# An antibody Fv against a Micrococcales YdhG-like protein

## The starting design and its pose

The starting design was an antibody Fv, with a heavy chain (HC) and a light chain (LC), directed against a YdhG-like domain-containing protein from Micrococcales. All structures and binding outcomes here were computed, and none was measured in an assay.

Target sequence: MASTPVTTYVAGLAPPLREVAERLVEILDAGLEGRDGVMWHGHPVWMDGKTPVAGFKAYSAYVTLMLWQGQRIDDATGRLAGSGSAQMASTKIATVDDIGEATISGWLQAVDDLPAA

Starting design: VH: EVQLQESGPSLVKPSQTLSLTCSVTGDSVLNGRWSWIRKFPGNKLEYMGYIDSKGSTNYHPSLKSRISITRDTSKNQYYLQLNSVTTEDTATYYCASLHQGVWGAGTTVTVSS VL: DIVLTQSPATLSVTPGDSVSLSCRASQSVHALLHWYQQKSHESPRLLIKYADILASGIPSRFSGSGSGTDFTLSINSVETEDFGMYFCQQLKKTPYTFGGGTKLEIK

Co-folded model of the target and the binder:
Amino acid sequence: MASTPVTTYVAGLAPPLREVAERLVEILDAGLEGRDGVMWHGHPVWMDGKTPVAGFKAYSAYVTLMLWQGQRIDDATGRLAGSGSAQMASTKIATVDDIGEATISGWLQAVDDLPAA
Amino acid sequence: EVQLQESGPSLVKPSQTLSLTCSVTGDSVLNGRWSWIRKFPGNKLEYMGYIDSKGSTNYHPSLKSRISITRDTSKNQYYLQLNSVTTEDTATYYCASLHQGVWGAGTTVTVSS
Amino acid sequence: DIVLTQSPATLSVTPGDSVSLSCRASQSVHALLHWYQQKSHESPRLLIKYADILASGIPSRFSGSGSGTDFTLSINSVETEDFGMYFCQQLKKTPYTFGGGTKLEIK
Repeated sequence: MASTPVTTYVAGLAPPLREVAERLVEILDAGLEGRDGVMWHGHPVWMDGKTPVAGFKAYSAYVTLMLWQGQRIDDATGRLAGSGSAQMASTKIATVDDIGEATISGWLQAVDDLPAA
Repeated sequence: EVQLQESGPSLVKPSQTLSLTCSVTGDSVLNGRWSWIRKFPGNKLEYMGYIDSKGSTNYHPSLKSRISITRDTSKNQYYLQLNSVTTEDTATYYCASLHQGVWGAGTTVTVSS
Repeated sequence: DIVLTQSPATLSVTPGDSVSLSCRASQSVHALLHWYQQKSHESPRLLIKYADILASGIPSRFSGSGSGTDFTLSINSVETEDFGMYFCQQLKKTPYTFGGGTKLEIK
């Protein structure tokens, strides 16, 4: 469940990024049941204890969705690109029409099913 | 390719414990969520529970007092234990990875005196 | 619990017809819904994952659509091997639940 600081962050975004972020909160809350969305290093992150699982950050033209173990899953769509740390992958989403809810849901389940390091 | 196979008794007496084994090939039982589902006479499907990659379990509330799901990583197996069975527990039992949509062949268990 | 209601209960068609099967959830499951085929004496076979993604090895005549509470499985030009039971399953919230099924039978 997204915390109040996360919903405050999202409410502060300008359209169309606010709508993208609102939709991502819903998708992340649904796909990562039992994990809380918190502000971590200045943007929303869904945490498993102290371990980040997934999150997003808004920039001027898009929202970046990040998966901390995203390089460890199979992505048939090719939309995930390696970024940040050696295991992280991300994708950029400019409008709500760019959101592939089925695809993101599949990514979240695959990452959530990875064994603990 | 992930494959699952159930094994165990086909007949169990009332008040006894039903014990089933699921053998997993093509993936480690440490990965993902591994479920037990049953199909009653009349074709109704019931989710029973899962064990996840962290070893945590989730059980259907109606079964919580008498179900146990465990695993053995060295054998790549996970298990169902259902205590105090009655004739209403007669069903075909499946092991499955529900997020991957992969099911075993199923094993029919009859609870009868 | 999230109730999945499938309609129709039975659908009688001739091979070559195109059909749509409905699954409705009592509350939103977002895209966390799978479709299965189950023929007599077989295990369930995954057709569609996460509402609209075609599973590996499934013919392209199968497709899925929907999100939230209303979902559709479509079969373009039914073939004789397609007759059997079809059911949906939600993965949004435990206990996970299944639809009662639609029987696709030859007319």

Numbering runs sequentially along each chain rather than by an antibody scheme. Binder residues are prefixed HC or LC, and unprefixed residues belong to the target.

The Fv lay along the target helix running from E101 to D113. At one end, HC R33 formed salt bridges with D112 and D113 and a hydrogen bond to Q109. HC G32 made a backbone-to-backbone hydrogen bond with D113, and HC N31 rested against P115. Further along, LC Y50 covered A102, G106 and Q109, LC I53 touched A102, and LC A31 and LC S67 hydrogen-bonded to E101. LC H30, LC L32 and LC K92 met a second helix at A30.

Each mutant was compared with the reference, the best design up to that point, and its mutations were kept only if it replaced that reference.

## HC CDR1 and the LC loops

The HC G32->E/HC R33->Y variant showed greatly reduced predicted binding. It could not be placed reliably on the target, so its contacts were unknown. The mutations removed the positive charge facing D112 and D113 and added a negative one beside it, which probably made a poor match for this acidic patch.

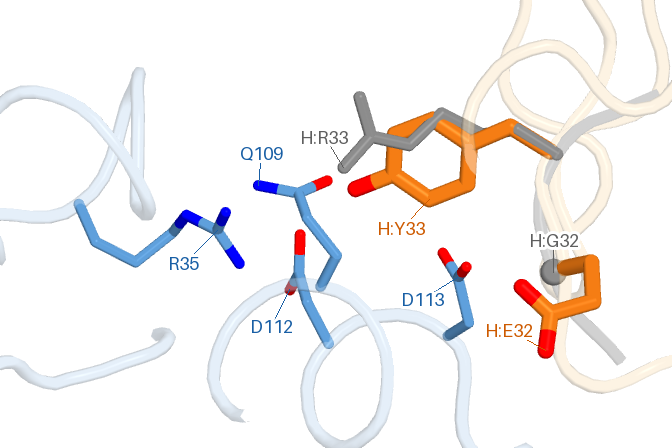
HC G32->E/HC R33->Y overlaid on the reference pose near Q109, D112 and D113, with old side chains gray, new ones orange and target residues blue. These views use one predicted model apiece and draw its polar contacts as dashes; a bond that most other predictions lack is treated as absent in the text.

For this binder, HC R33->H/LC L32->E was predicted to hinder binding severely, and no dependable pose emerged. Histidine is shorter than arginine and mostly uncharged, making it an unlikely substitute in the salt bridges. The glutamate also put a charge where leucine had met the methyl group of A30. Either could have been responsible.

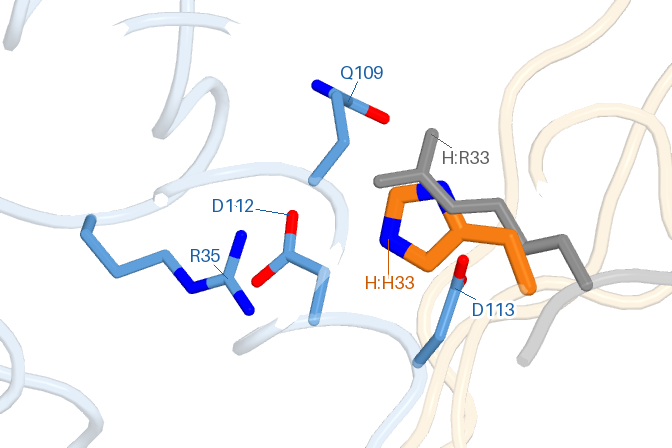
HC R33->H with R35, Q109, D112 and D113.

In terms of predicted binding, LC Y50->N/LC K93->N was a long step backward, with the binding mode left uncertain. LC Y50 had spread its ring across A102, G106 and Q109, whereas LC K93 had only grazed E33. The lost ring seemed the likelier cause, although the pair did not separate the two.

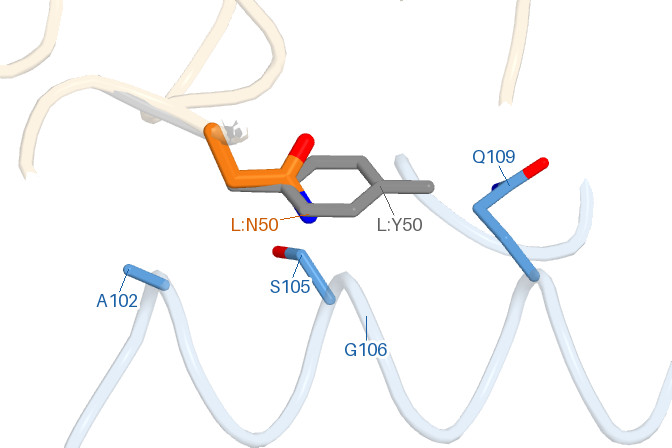
LC Y50->N on the reference pose, with A102, S105, G106 and Q109.

With HC R33->S/LC I53->S, the complex was expected to form much less readily, and its geometry was unresolved. Serine could supply neither arginine's reach and charge at D112 and D113 nor isoleucine's nonpolar surface at A102, so both ends of the interface may have suffered.

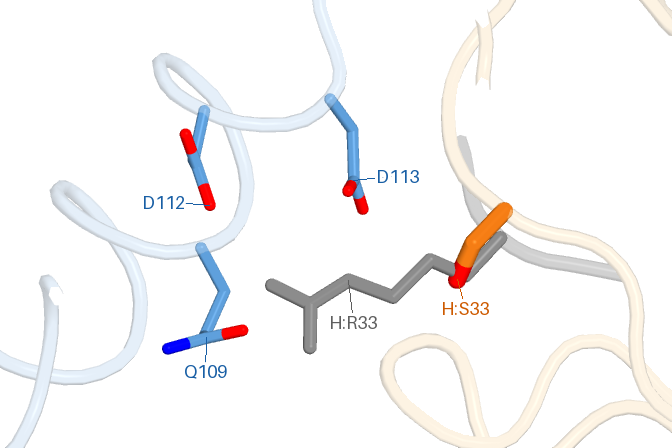
HC R33->S on the reference pose, with Q109, D112 and D113.

The LC Y50->H variant showed far weaker predicted binding and had no trustworthy pose. This single mutation isolated the importance of the tyrosine. The small residues A102 and G106 leave a shallow surface on the helix, which histidine's smaller, more polar ring presumably covered less well.

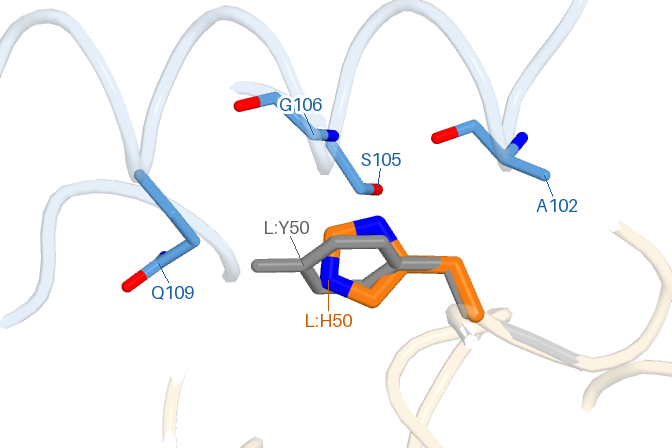
LC Y50->H on the reference pose, with A102, S105, G106 and Q109.

## The rim of the interface

HC K54->L/LC A31->G strongly hindered binding in the prediction, leaving the pose in doubt. HC K54 had been only marginally in contact with D48 and D112, but its charge suited them. LC A31 had leaned on E101 and hydrogen-bonded to it through the backbone. Lost attraction or a looser, glycine-containing loop could each explain the result.

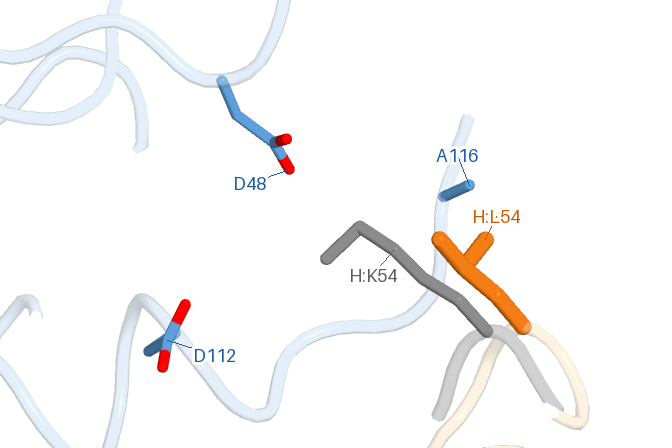
HC K54->L on the reference pose, with D48, D112 and A116.

LC K92->I was a major step back in modelled binding, and the Fv found no reliable position. The lysine had simply rested against A30, a contact that hardly explained so large an effect. The acidic target may favor a positive charge here, or the branched isoleucine may have fitted LC CDR3 poorly.

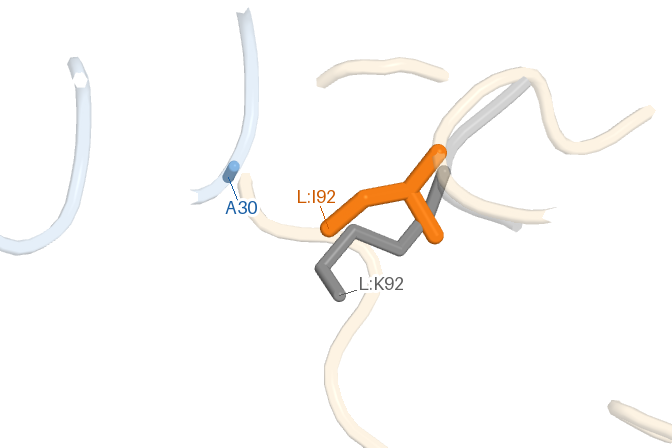
LC K92->I on the reference pose, with A30.

After HC G32->R/LC I53->T, the complex was predicted to form less readily. HC R32 only brushed D113, without the backbone hydrogen bond that glycine had made, and LC T53 kept little of the contact with A102. HC R33 also lost its hydrogen bond to Q109. Adding a positive charge near the acidic patch was evidently not sufficient in this combination.

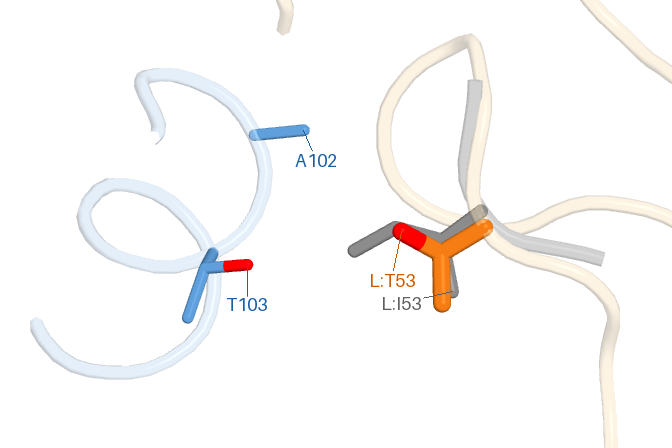
LC I53->T with A102 and T103.

## The acidic patch and its neighbors

The HC N31->K/HC R33->K variant showed improved predicted binding and became the reference. HC K31 lay against P115 as asparagine had, and HC K33 kept both salt bridges to D112 and D113. The hydrogen bond from HC 33 to Q109 disappeared, as did the contact between LC H30 and E26. The contacts therefore did not explain the gain, though the extra positive charge may have contributed.

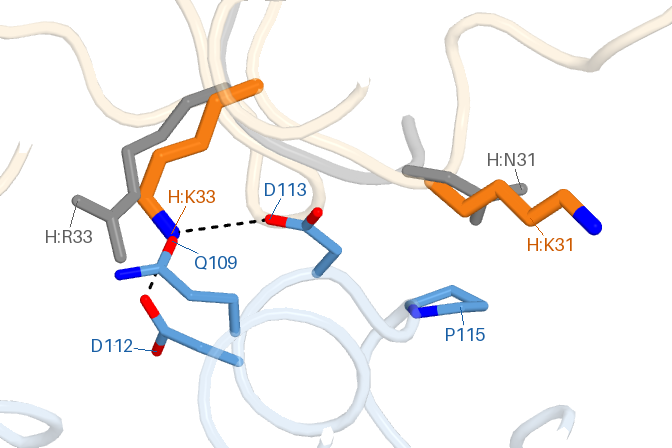
HC N31->K/HC R33->K with Q109, D112, D113 and P115.

For this binder, HC S53->V/HC K54->R was about neutral for predicted binding and was not kept. Valine gave up the serine's hydrogen bond to the L114 backbone and made only glancing contact with D113 and L114. Arginine preserved the salt bridge that HC K54 made with D48 in this reference, while avoiding its close approach to the like-charged R35. These effects may have cancelled.

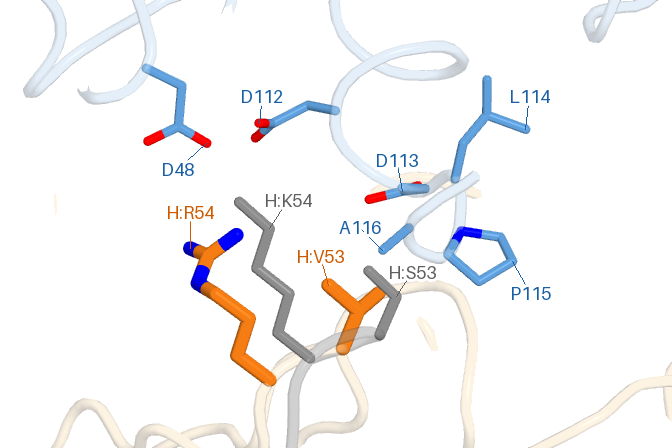
HC S53->V/HC K54->R with D48, D112, D113, L114 and P115.

In computed binding, HC K33->Y/HC H99->S fell far behind the reference and yielded no convincing pose. HC K33 had paired with D112 and D113, while HC H99, in CDR3, had pressed against Q109 and D113 and hydrogen-bonded to both. Replacing the two together probably left this end of the helix without its main partners.

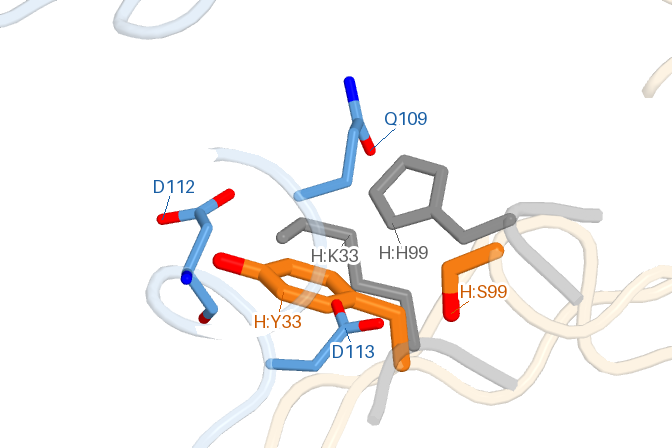
HC K33->Y/HC H99->S on the reference pose, with Q109, D112 and D113.

With HC K33->T/LC Y50->S, the complex was expected to form far less readily, and the Fv's placement was uncertain. Small hydroxyl side chains replaced both the charge facing D112 and D113 and the ring covering A102, S105, G106 and Q109. The result fitted the earlier losses at both positions without apportioning the blame.

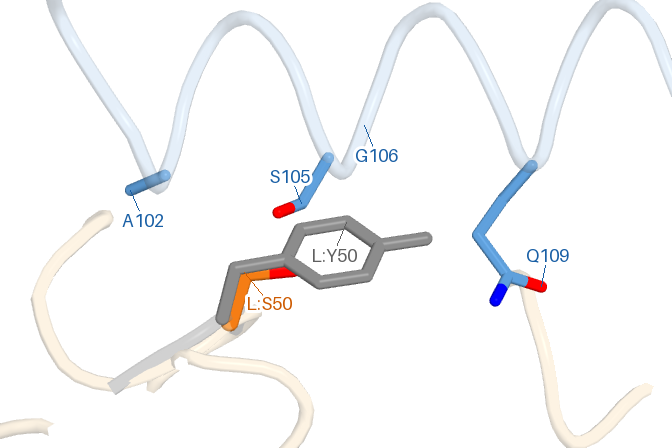
LC Y50->S on the reference pose, with A102, S105, G106 and Q109.

The HC S53->I/LC H30->K variant showed sharply reduced predicted binding, with no credible pose. HC S53 had hydrogen-bonded to the L114 backbone, and LC H30 had sat against A30. The earlier valine mutant had lost that hydrogen bond with little net effect, so isoleucine's extra bulk or the replacement of LC H30 seemed a likelier cause.

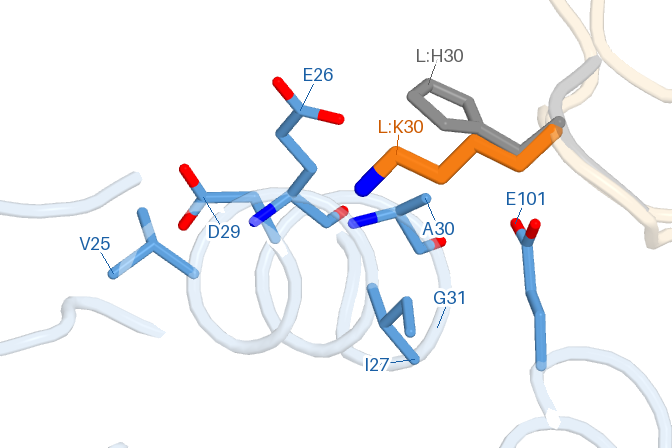
LC H30->K on the reference pose, with E26, D29, A30, G31 and E101.

HC H99->R was predicted to help binding greatly, and this single mutant became the reference. Arginine stayed against Q109 and exchanged the histidine's hydrogen bonds for salt bridges with D112 and D113. Its long, positively charged side chain appeared well suited to the adjacent carboxylates. Elsewhere, LC L32 gained contact with G31 and the LC L91 backbone hydrogen-bonded to Q109, while HC S53 lost its bond to L114.

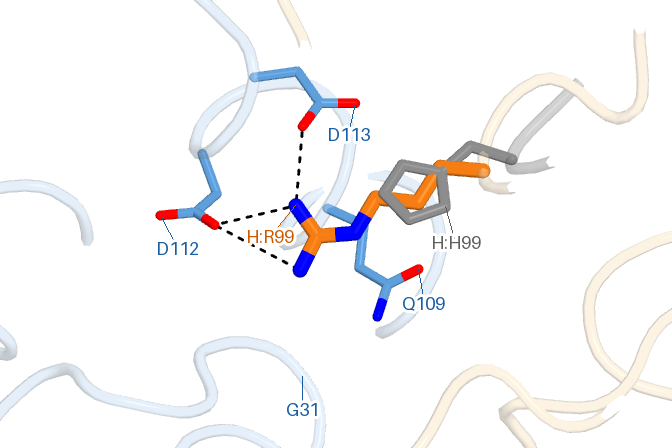
HC H99->R with G31, Q109, D112 and D113.

## Along the helix and into the adjoining loops

For predicted binding, HC G32->L/LC Y50->F was a large step backward. HC L32 retained the backbone hydrogen bond with D113 and added side-chain contact. LC F50 covered the same residues as tyrosine but lacked the hydroxyl that, in this reference, bonded to Q109. The contact of LC L32 with G31 and the bond from LC L91 to Q109 were also lost, and new hydrogen bonds from HC S53 to L114 and HC Q100 to D113 did not compensate. The hydroxyl may have mattered, but the leucine could also have shifted the fit.

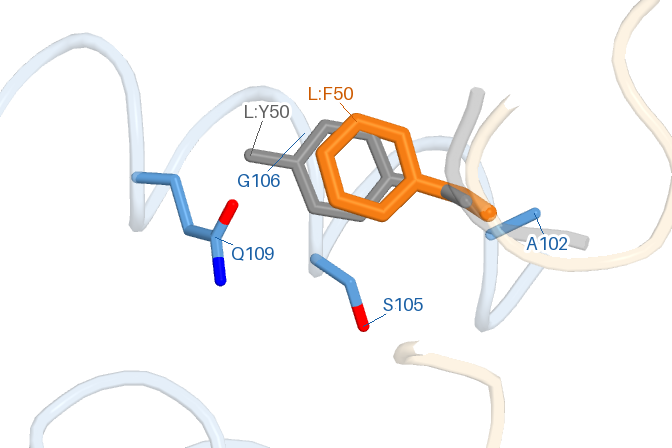
LC Y50->F with A102, S105, G106 and Q109.

With HC K33->R/LC D52->E, the complex was predicted to form more readily, and this mutant became the reference. Since the arrival of HC R99, HC K33 had been left with little contact with D112 and D113. The restored arginine formed salt bridges with E33 and D112, despite lying near the positive R35. LC E52 settled against A102, which aspartate had scarcely reached. Extra reach plausibly helped at either site or both.

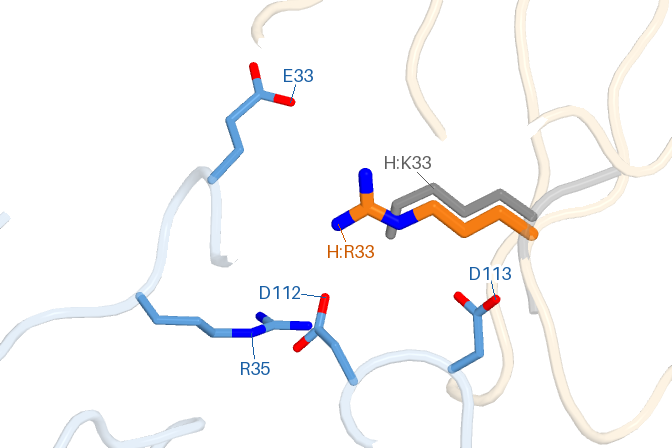
HC K33->R with E33, R35, D112 and D113.

The HC K31->S/LC K92->R variant showed essentially unchanged predicted binding and was not kept. Serine only skimmed D113, L114 and P115, where lysine had lain against the latter two. LC R92 preserved the contact with A30. The result suggested some freedom at HC 31 and was consistent with a preference for a long, basic residue at LC 92.

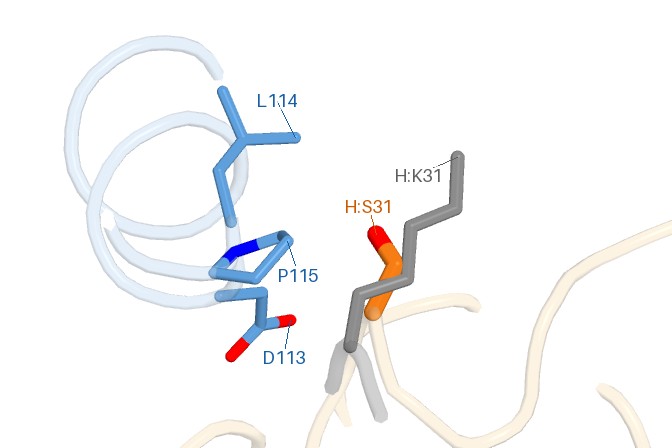
HC K31->S with D113, L114 and P115.

## The resulting interface

The best design carried HC N31->K/HC H99->R/LC D52->E, with HC 33 back at its original arginine. It was predicted to bind far better than the starting design, and its interface was modelled with confidence.

Final design: VH: EVQLQESGPSLVKPSQTLSLTCSVTGDSVLKGRWSWIRKFPGNKLEYMGYIDSKGSTNYHPSLKSRISITRDTSKNQYYLQLNSVTTEDTATYYCASLRQGVWGAGTTVTVSS VL: DIVLTQSPATLSVTPGDSVSLSCRASQSVHALLHWYQQKSHESPRLLIKYAEILASGIPSRFSGSGSGTDFTLSINSVETEDFGMYFCQQLKKTPYTFGGGTKLEIK

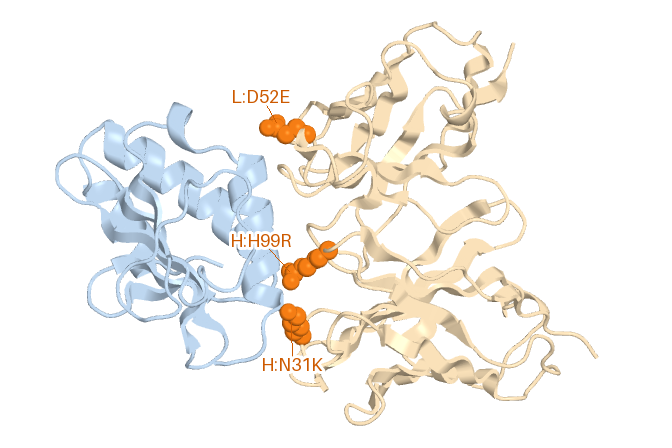
The whole final complex, with the target pale blue, the binder pale orange and side chains that differ from the start shown as orange spheres.

The predictions favored long, positive side chains around the acidic end of the helix. The clearest case was arginine at HC 99, pairing with D112 and D113. HC R33 added salt bridges to E33 and D112, and HC K54 paired with D48. Every mutant without arginine or lysine at HC 33 fared much worse, although each also carried a second mutation.

On the LC side, the predictions favored tyrosine at LC 50, lying over A102, S105 and G106 and hydrogen-bonding to Q109. LC E52 and LC I53 sat against A102, while LC H30, LC L32 and a lysine or arginine at LC 92 met A30. Histidine at LC 50 and isoleucine at LC 92 were each enough to cause a large predicted loss. On evidence from paired mutations only, the predictions also favored keeping glycine at HC 32 and avoiding smaller or more polar replacements for LC A31, LC L32 and LC I53.